Fitting an antibody to an ImmA/IrrE family metallo-endopeptidase

The chemical problem at this site was its mixed surface: strands bearing aromatic and aliphatic side chains, flanked by loops with acids and amides. A binder had to cover the greasy parts without stranding polar groups away from water. All structures and binding effects here came from computation, not from measurement.

The target, possibly a single domain of this Bacillales protein: MPYIKKKIEALTKKYKTNCPFQLAQSKGILVQYADLGETLGFYFQSNRIQIININYNLQQHEQRFVCAHELGHAVLHSKANAPFMKKNTFLSVDRLEVEANRFAVELLLPDEVFYEHKDSSMTVQEIAAMYCVPGEIAHLKKMDPHGLDDRVCFYR

The starting antibody Fv: VH: QVHLVQSGSELKKPGASVKVSCKASGYNITFLALKWVRQAPGQGLEWMGWIIPAFGIPAYAQGFTGRFVFSLDTSVDTAFLEISSLKTEDTGIYYCATEIFFQDSSSGGGLKVKSVWGRGTLVTVSS VL: QSVLTQPPSASGTPGQSVNISCSGSSSNIGSSFVYWYQQLPGTAPKLLIYRDDERPSGVPDRFSGSKSDTSASLAISGLRSEDEADYYCATRDKSLNAELFGGGTKLTVL

Modelled complex:
């Protein structure tokens, strides 16, 4: 749990982006698109080539979350065979899929997003949707109480 | 350039089997999503199903379960369609096809598509 | 048993415009992107339109796609004799978990 946020902080600091497509490119991960039917995407590695495949028939905002999820596999589970991502993956209890979902949620919804919307009337699900996170898994977001206190002290 | 090279025409009798090949050149077949499409004489296009080499398991359209088998030999970048117990209504052209999506920086960063179709393999089933 | 309905034929004269319709349902056109293919006589299909209204590289802008509700349309302006071909719409049907092709439209350029 905390180590996922630490990895994301290291990645976003090193490459100066939280865009999953830019992060994949910077890490030498090939991002491809194909018609995958009901499969949303998958991560695959063979012969030192890391590949994220994304269903081309998804909306762009869906493709962004799928890319973030499969990047989670590339970063956290680089040598494991990961399950193919489907709609029910959002509700999966499989450890690798839960970790990949959490990686994607934490990457796309950094704590600053919620701090910047603190005075709005928007629900957590509405905020998550603005950042391409499905409402079904927005609950995976974990706020860092100490980081929030520290951020209040870092006034510009 | 990516090409899909299909095997030549087949003339078969009812009850025989046929194996159509589809060789990918200029690209590793492992990274493709391949579909098979049938076209009976004078008829339209009919999706038979698909195989994604990374999945290892083919999927078939309704009506193509049983006698139709998709398989791969990734060592030679070749996909296969095998049809057993051939019937006269299996007569037609069989295509393998894929769409490859890539980013083209010269066009302002939008995604591009390249649709690649084999030339088709005519299978004639006649007594 | 195609669930995407196209007119079996269409015609026009050089320089005119033609529209080819494709009727489906909420489980296919109404929920999935539409693709259009051109098939010249004796050749494999060629992709003309993807994701309802986008063109691959090398496809002229006189080919355009549109979609409304459960129907799609391919428009061809400035008809040329080389446009004489069969045209197919295609989409994914979510209830069948399959790709569907329309029955095809034979375009004649007179």
């Amino acid at each position: 749990m905390p180590y996922i946020k630490k990895k994301i902080e290291a990645l976003t600091k090193k490459y100066k982006t939280n865009c999953p497509f830019q992060l994949a490119q910077s890490k030498g991960i090939l991002v491809q698109y194909a018609d995958l039917g009901e499969t949303l995407g998958f991560y695959f590695q063979s012969n030192r080539i890391q590949i994220i495949n994304i269903n081309y028939n998804l909306q762009q905002h869906e493709q962004r979350f799928v890319c973030a999820h499969e990047l989670g596999h590339a970063v956290l589970h680089s040598k494991a065979n990961a399950p193919f991502m489907k709609k029910n993956t959002f509700l999966s209890v499989d450890r690798l899929e839960v970790e990949a979902n959490r990686f994607a949620v934490e990457l796309l919804l950094p704590d600053e997003v919620f701090y910047e919307h603190k005075d709005s009337s928007m629900t957590v699900q509405e905020i998550a949707a603005m950042y391409c996170v499905p409402g079904e898994i927005a609950h995976l977001k974990k706020m860092d109480p100490h980081g929030l206190d520290d951020r209040v002290c870092f006034y510009r | 350039q990516v090409h899909l090279v299909q095997s030549g025409s087949e003339l078969k009798k009812p009850g025989a089997s046929v194996k159509v090949s589809c060789k990918a050149s200029g690209y590793n077949i492992t990274f493709l999503a391949l579909k098979w499409v049938r076209q009976a004489p004078g008829q339209g296009l009919e999706w038979m199903g698909w195989i994604i080499p990374a999945f290892g398991i083919p999927a078939y359209a309704q009506g193509f379960t049983g006698r139709f088998v998709f398989s791969l030999d990734t060592s030679v970048d070749t996909a296969f369609l095998e049809i057993s117990s051939l019937k006269t209504e299996d007569t037609g052209i069989y295509y393998c096809a894929t769409e490859i999506f890539f980013q083209d920086s010269s066009s302002g960063g939008g995604l591009k598509v390249k649709s690649v179709w084999g030339r088709g393999t005519l299978v004639t089933v006649s007594s | 048993q195609s669930v995407l309905t196209q007119p079996p034929s269409a015609s026009g004269t050089p320089g005119q415009s033609v529209n080819i319709s494709c009727s489906g349902s909420s489980s296919n056109i109404g929920s999935s992107f539409v693709y259009w293919y051109q098939q010249l006589p004796g050749t494999a299909p060629k992709l003309l339109i993807y994701r309802d209204d986008e063109r691959p590289s090398g496809v002229p802008d006189r080919f355009s796609g549109s979609k409304s509700d459960t129907s799609a349309s391919l428009a061809i302006s400035g008809l040329r004799s080389e446009d004489e071909a069969d045209y197919y719409c295609a989409t994914r049907d979510k209830s069948l978990n399959a790709e569907l092709f329309g029955g095809g439209t034979k375009l004649t350029v007179l």

Numbering runs sequentially along each chain, without an antibody numbering scheme. Residues marked heavy or light belong to the antibody. Each mutant was built on, and compared with, the best design so far, the incumbent.

1. Carrying heavy F101R, the complex was predicted to be less stable than the incumbent. Heavy Phe101, in CDR-H3, had packed against target Tyr33 and Tyr56, whereas the arginine mutant could not be placed reliably. A flexible, charged side chain was probably a poor substitute for a ring against those tyrosines.

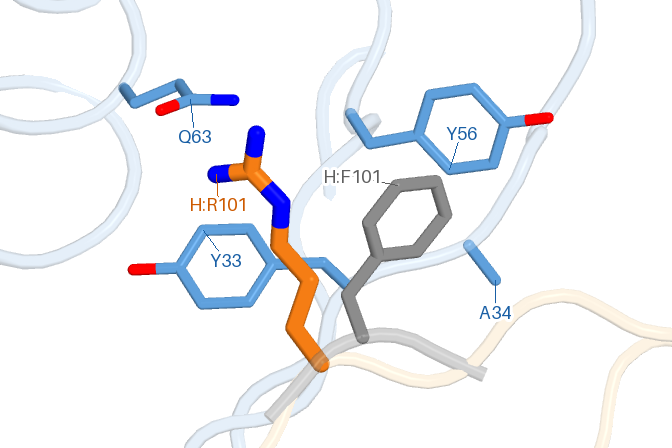
Heavy F101R near target Tyr33 and Tyr56, with the old side chain in gray, the new one in orange and target residues in blue. Throughout, dashed lines are the polar contacts of just the one model drawn; the text follows the consensus of the predictions, so the two can differ.

2. When heavy Y27H + light R92E was introduced, predicted binding declined. Heavy Tyr27 had hydrogen-bonded to target Gln32, and light Arg92 had rested on target Gly37. The mutant's pose was uncertain. Putting glutamate near target Asp35 and Glu38 may have caused repulsion, but neither change was tried alone.

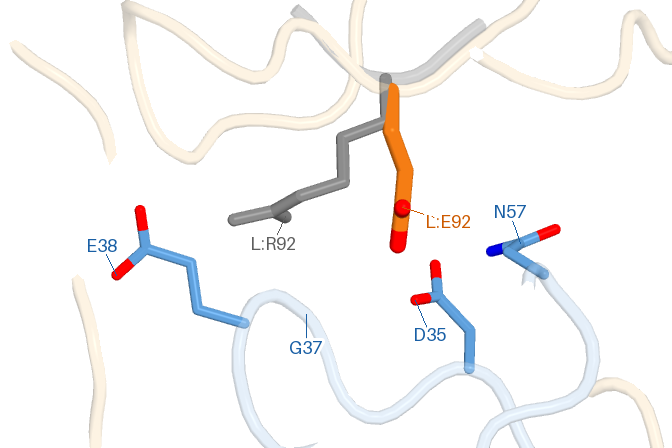
Light R92E, laid onto the earlier design's pose, with target Asp35, Gly37 and Glu38.

3. With heavy E99D + light R51Y, predicted affinity worsened. Heavy Glu99 had only grazed target Tyr33, but light Arg51 in CDR-L2 had packed against target Tyr56 and hydrogen-bonded to the backbone of Tyr56 and Leu58. No dependable pose emerged. Tyrosine cannot match arginine's spread of hydrogen-bond donors, a plausible cost, though the heavy change could also have mattered.

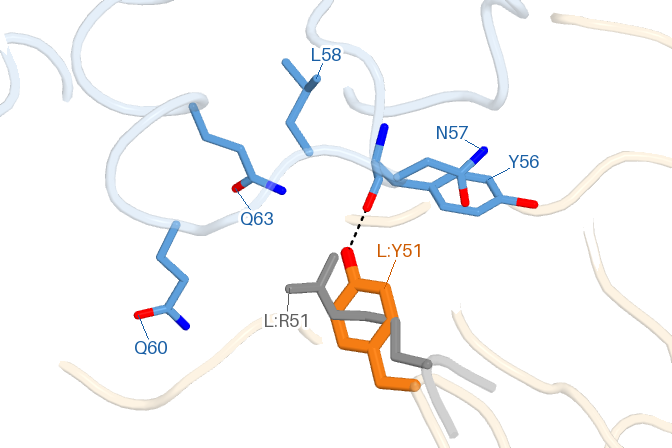
Light R51Y beside target Tyr56, Asn57 and Leu58.

4. The heavy L111P change hurt binding in the prediction. Heavy Leu111 had leaned on target Tyr33, and the proline mutant had no trustworthy placement. Proline has less reach and restricts the backbone, so it may have both removed that packing and distorted CDR-H3.

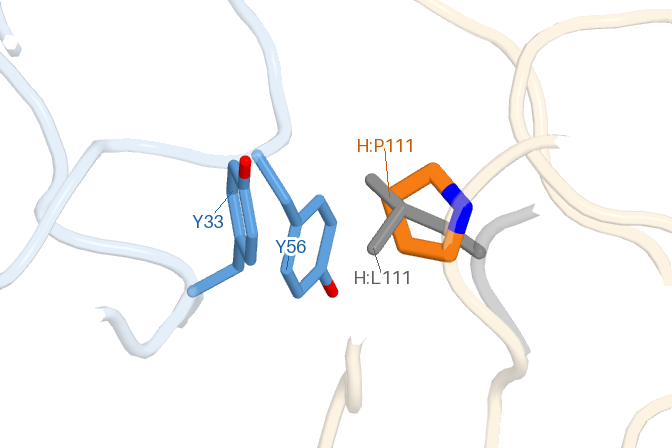
Heavy L111P with target Tyr33 and Tyr56.

5. Binding-wise, the heavy F31M + F101L mutant was predicted to be impaired. Heavy Phe31 had packed against target Ile49 and Ile51 while its backbone bonded to target Gln32, and heavy Phe101 had met the two target tyrosines. The new pose was unresolved. Both replacements were hydrophobic, suggesting that ring shape mattered at one or both positions.

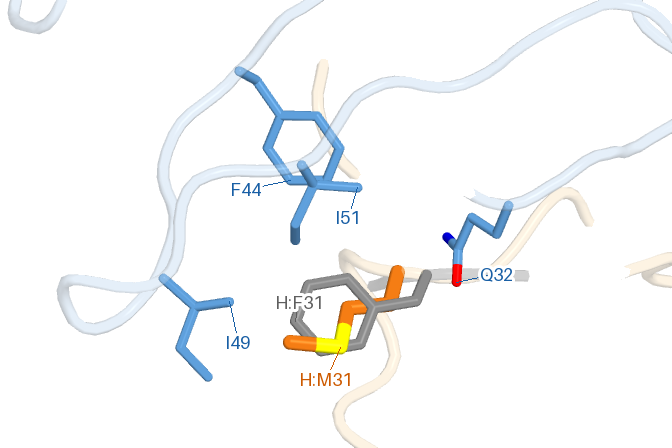
Heavy F31M among target Gln32, Phe44, Ile49 and Ile51.

6. Carrying heavy A33V, the modelled complex appeared more stable than the incumbent. Heavy Ala33 in CDR-H1 had scarcely reached target Ala34 and Asp35; valine packed against Ala34, presumably filling a small gap. CDR-H2 contacts shifted too: heavy Ile52 traded target Leu36 for Phe84, heavy Ala54 lost target Phe42, and heavy Phe55 lost target Thr39. This mutant became the incumbent.

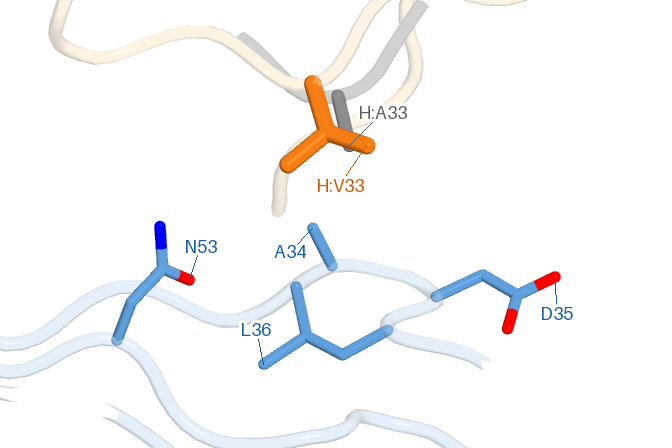
Heavy A33V next to target Ala34, Asp35 and Leu36.

7. When light Y35N was introduced, computed binding improved. Light Tyr35, initially hydrogen-bonded to target Asn57, by now only brushed Tyr56 and Asn57. Asparagine formed a hydrogen bond to target Tyr56, so a short amide apparently suited this spot better than a bulky phenol. Elsewhere, light Tyr50 lost its packing on target Tyr56 and heavy Phe55 picked up target Asn81. The change was kept.

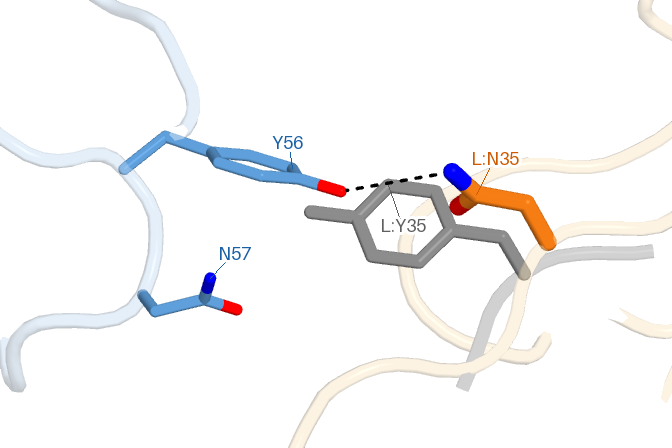
Light Y35N with target Tyr56 and Asn57.

8. For heavy I100L + Q103K, predicted affinity was roughly maintained. Heavy Leu100 lay against target Gln32 just as isoleucine had. Heavy Lys103 packed on target Tyr33, which glutamine had hardly touched, and heavy Phe102 gained contact with target Gln32. The extra packing brought no clear benefit, and the incumbent stayed.

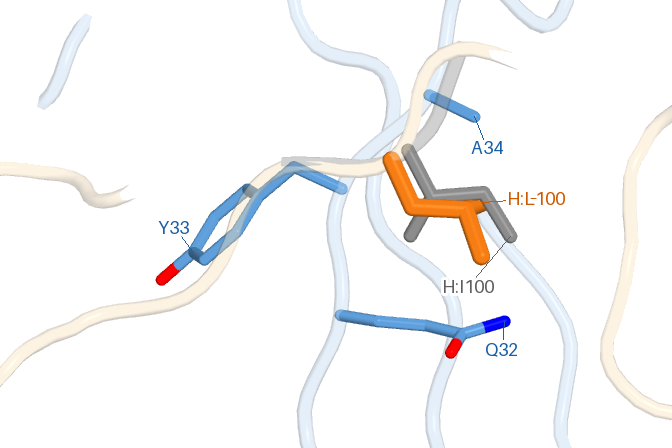
Heavy I100L by target Gln32, Tyr33 and Ala34.

9. The heavy F55K + F101Y pair was predicted to help binding. Heavy Phe55 in CDR-H2 had packed against target Phe42, Phe44 and Asn81. Lysine lay against target Phe42 and Phe84 and hydrogen-bonded to Asn81 and the backbone of Tyr43 and Ala82. Its hydrocarbon stem can cover rings while its amine reaches oxygens that phenylalanine cannot satisfy. Heavy Tyr101 retained the packing on target Tyr33 and Tyr56 and the backbone-to-backbone bond with Tyr33. The new contacts pointed to lysine, but the changes were not separated, and both were carried forward.

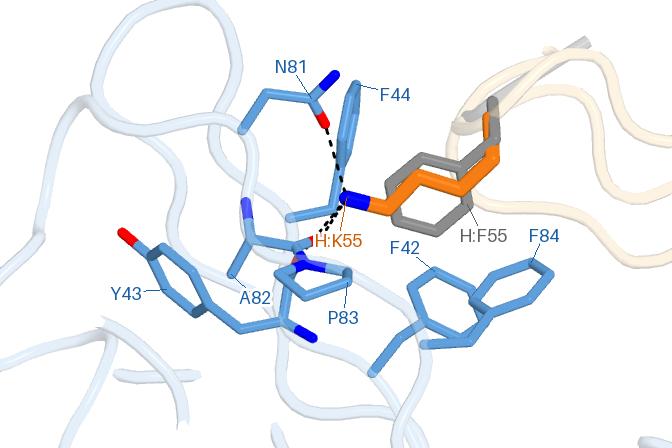
Heavy F55K among target Phe42, Tyr43, Asn81, Ala82 and Phe84.

10. Binding-wise, the heavy I57E mutant was essentially unchanged in the model. Heavy Ile57 had touched target Phe84, while glutamate found no lasting partner. That contact seemed dispensable, perhaps because heavy Lys55 also covered the ring. The incumbent kept its isoleucine.

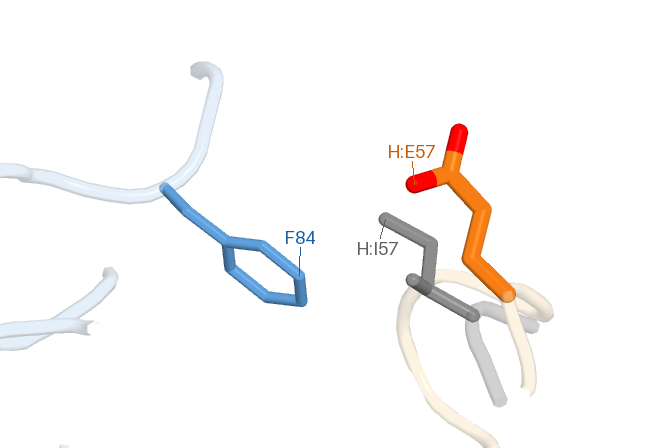
Heavy I57E near target Phe84.

11. Carrying heavy Y27W + Y101G, the complex was computed to be less stable than the incumbent. Heavy Trp27 reached target Leu30, where tyrosine had by then only skimmed Gln32. Heavy Gly101 preserved the backbone bond to target Tyr33 but lost the packing on both tyrosines. Light Phe33 also lost its backbone bond to target Asn57. New contacts from heavy Phe102, heavy Gln103 and light Arg51 did not compensate. The missing ring was the likelier cause, though it was not isolated.

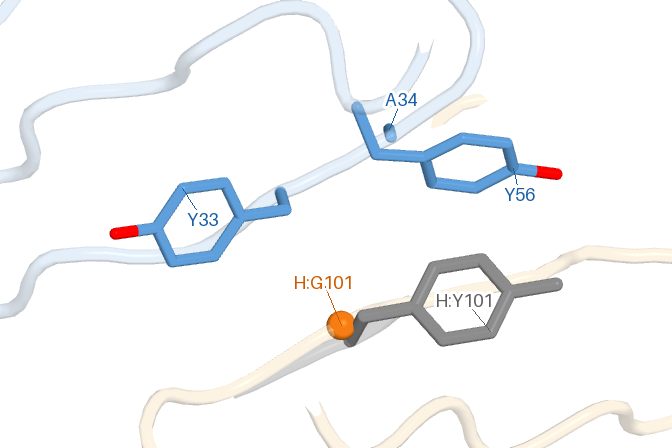
Heavy Y101G with target Tyr33, Ala34 and Tyr56.

12. When heavy F102A + light N97D was introduced, modelled binding declined. Heavy residue 102 made only marginal contact with target Val31 and Tyr33 before and after. Light Asp97 in CDR-L3 still sat against target Glu38, but now placed one negative charge beside another. Repulsion was a reasonable inference, although losing the phenylalanine might also have unsettled CDR-H3.

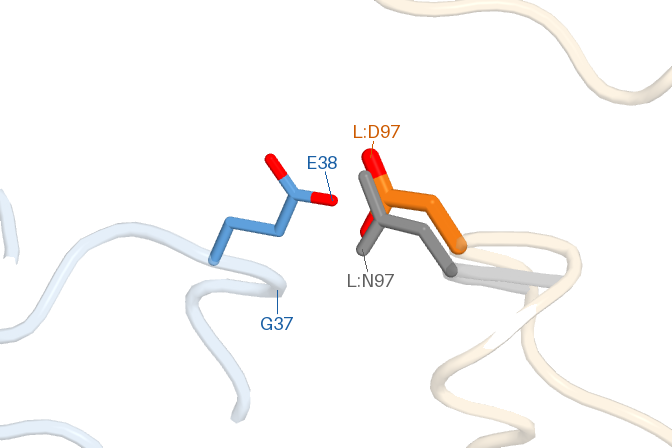
Light N97D beside target Gly37 and Glu38.

13. With light S32T, expected affinity was about the same. Threonine packed against target Asn57, which serine had only brushed. An extra methyl against a polar amide apparently offered little, and the change was not adopted.

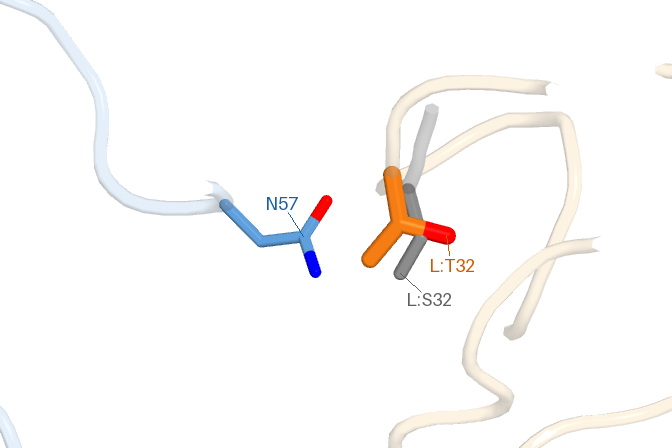
Light S32T next to target Asn57.

14. The heavy Y101H change was predicted to hurt binding. Histidine kept the backbone bond to target Tyr33 and still packed on Tyr33 and Tyr56, so the contacts alone did not explain the loss. Its smaller, more polar ring may have covered the tyrosines less well, consistent with phenylalanine or tyrosine occupying this position in every incumbent.

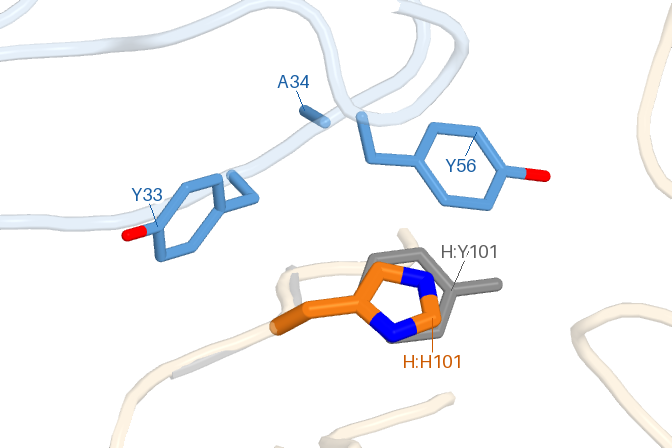
Heavy Y101H near target Tyr33 and Tyr56.

15. Binding-wise, the heavy W50S + light F33W mutant was predicted to be improved. Heavy Ser50 gave up tryptophan's packing on target Leu36, which heavy Val33 now contacted. Light Trp33 in CDR-L1 kept phenylalanine's packing on target Tyr56 and its backbone bond to Asn57, adding packing on Asn57 and a hydrogen bond to the Tyr56 backbone. Indole offers a broader face and an NH donor, which could explain the gain, but neither change was tested alone. Light Arg92 lost its packing on target Asp35 and Gly37. Both changes were kept.

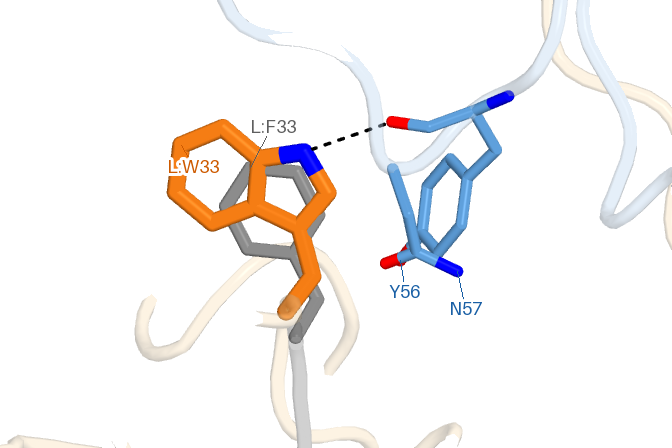
Light F33W with target Tyr56 and Asn57.

That last mutant was the best overall, combining heavy A33V + W50S + F55K + F101Y with light F33W + Y35N. It was predicted to bind far better than the start, with a confidently modelled interface.

Its sequences: VH: QVHLVQSGSELKKPGASVKVSCKASGYNITFLVLKWVRQAPGQGLEWMGSIIPAKGIPAYAQGFTGRFVFSLDTSVDTAFLEISSLKTEDTGIYYCATEIYFQDSSSGGGLKVKSVWGRGTLVTVSS VL: QSVLTQPPSASGTPGQSVNISCSGSSSNIGSSWVNWYQQLPGTAPKLLIYRDDERPSGVPDRFSGSKSDTSASLAISGLRSEDEADYYCATRDKSLNAELFGGGTKLTVL

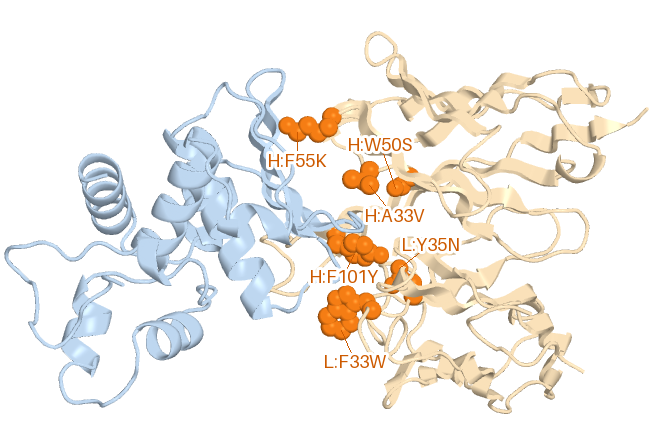
The whole final complex, with the target in pale blue, the binder in pale orange and side chains that differ from the start as orange spheres.

What the predictions favored for this target was, centrally, phenylalanine or tyrosine at heavy 101 against target Tyr33 and Tyr56, backed by heavy Leu111. Heavy Phe31 covered the hydrophobic patch around target Phe44, Ile49 and Ile51, and a compact valine at heavy 33 fitted against target Ala34 and Leu36. Lysine at heavy 55 combined packing on target Phe42 and Phe84 with a bond to the Ala82 backbone. Around target Tyr56 and Asn57, the favored partners could hydrogen-bond: light Trp33, Asn35 and Arg51. Support for several of these choices came only from paired changes.

The predictions argued against arginine, histidine or ringless side chains at heavy 101, proline at heavy 111 and, less directly, new acids facing target Asp35 and Glu38. There the final model had light Arg92 salt-bridged to target Asp35, while light Glu99 remained close to that same acid, an untested possible liability.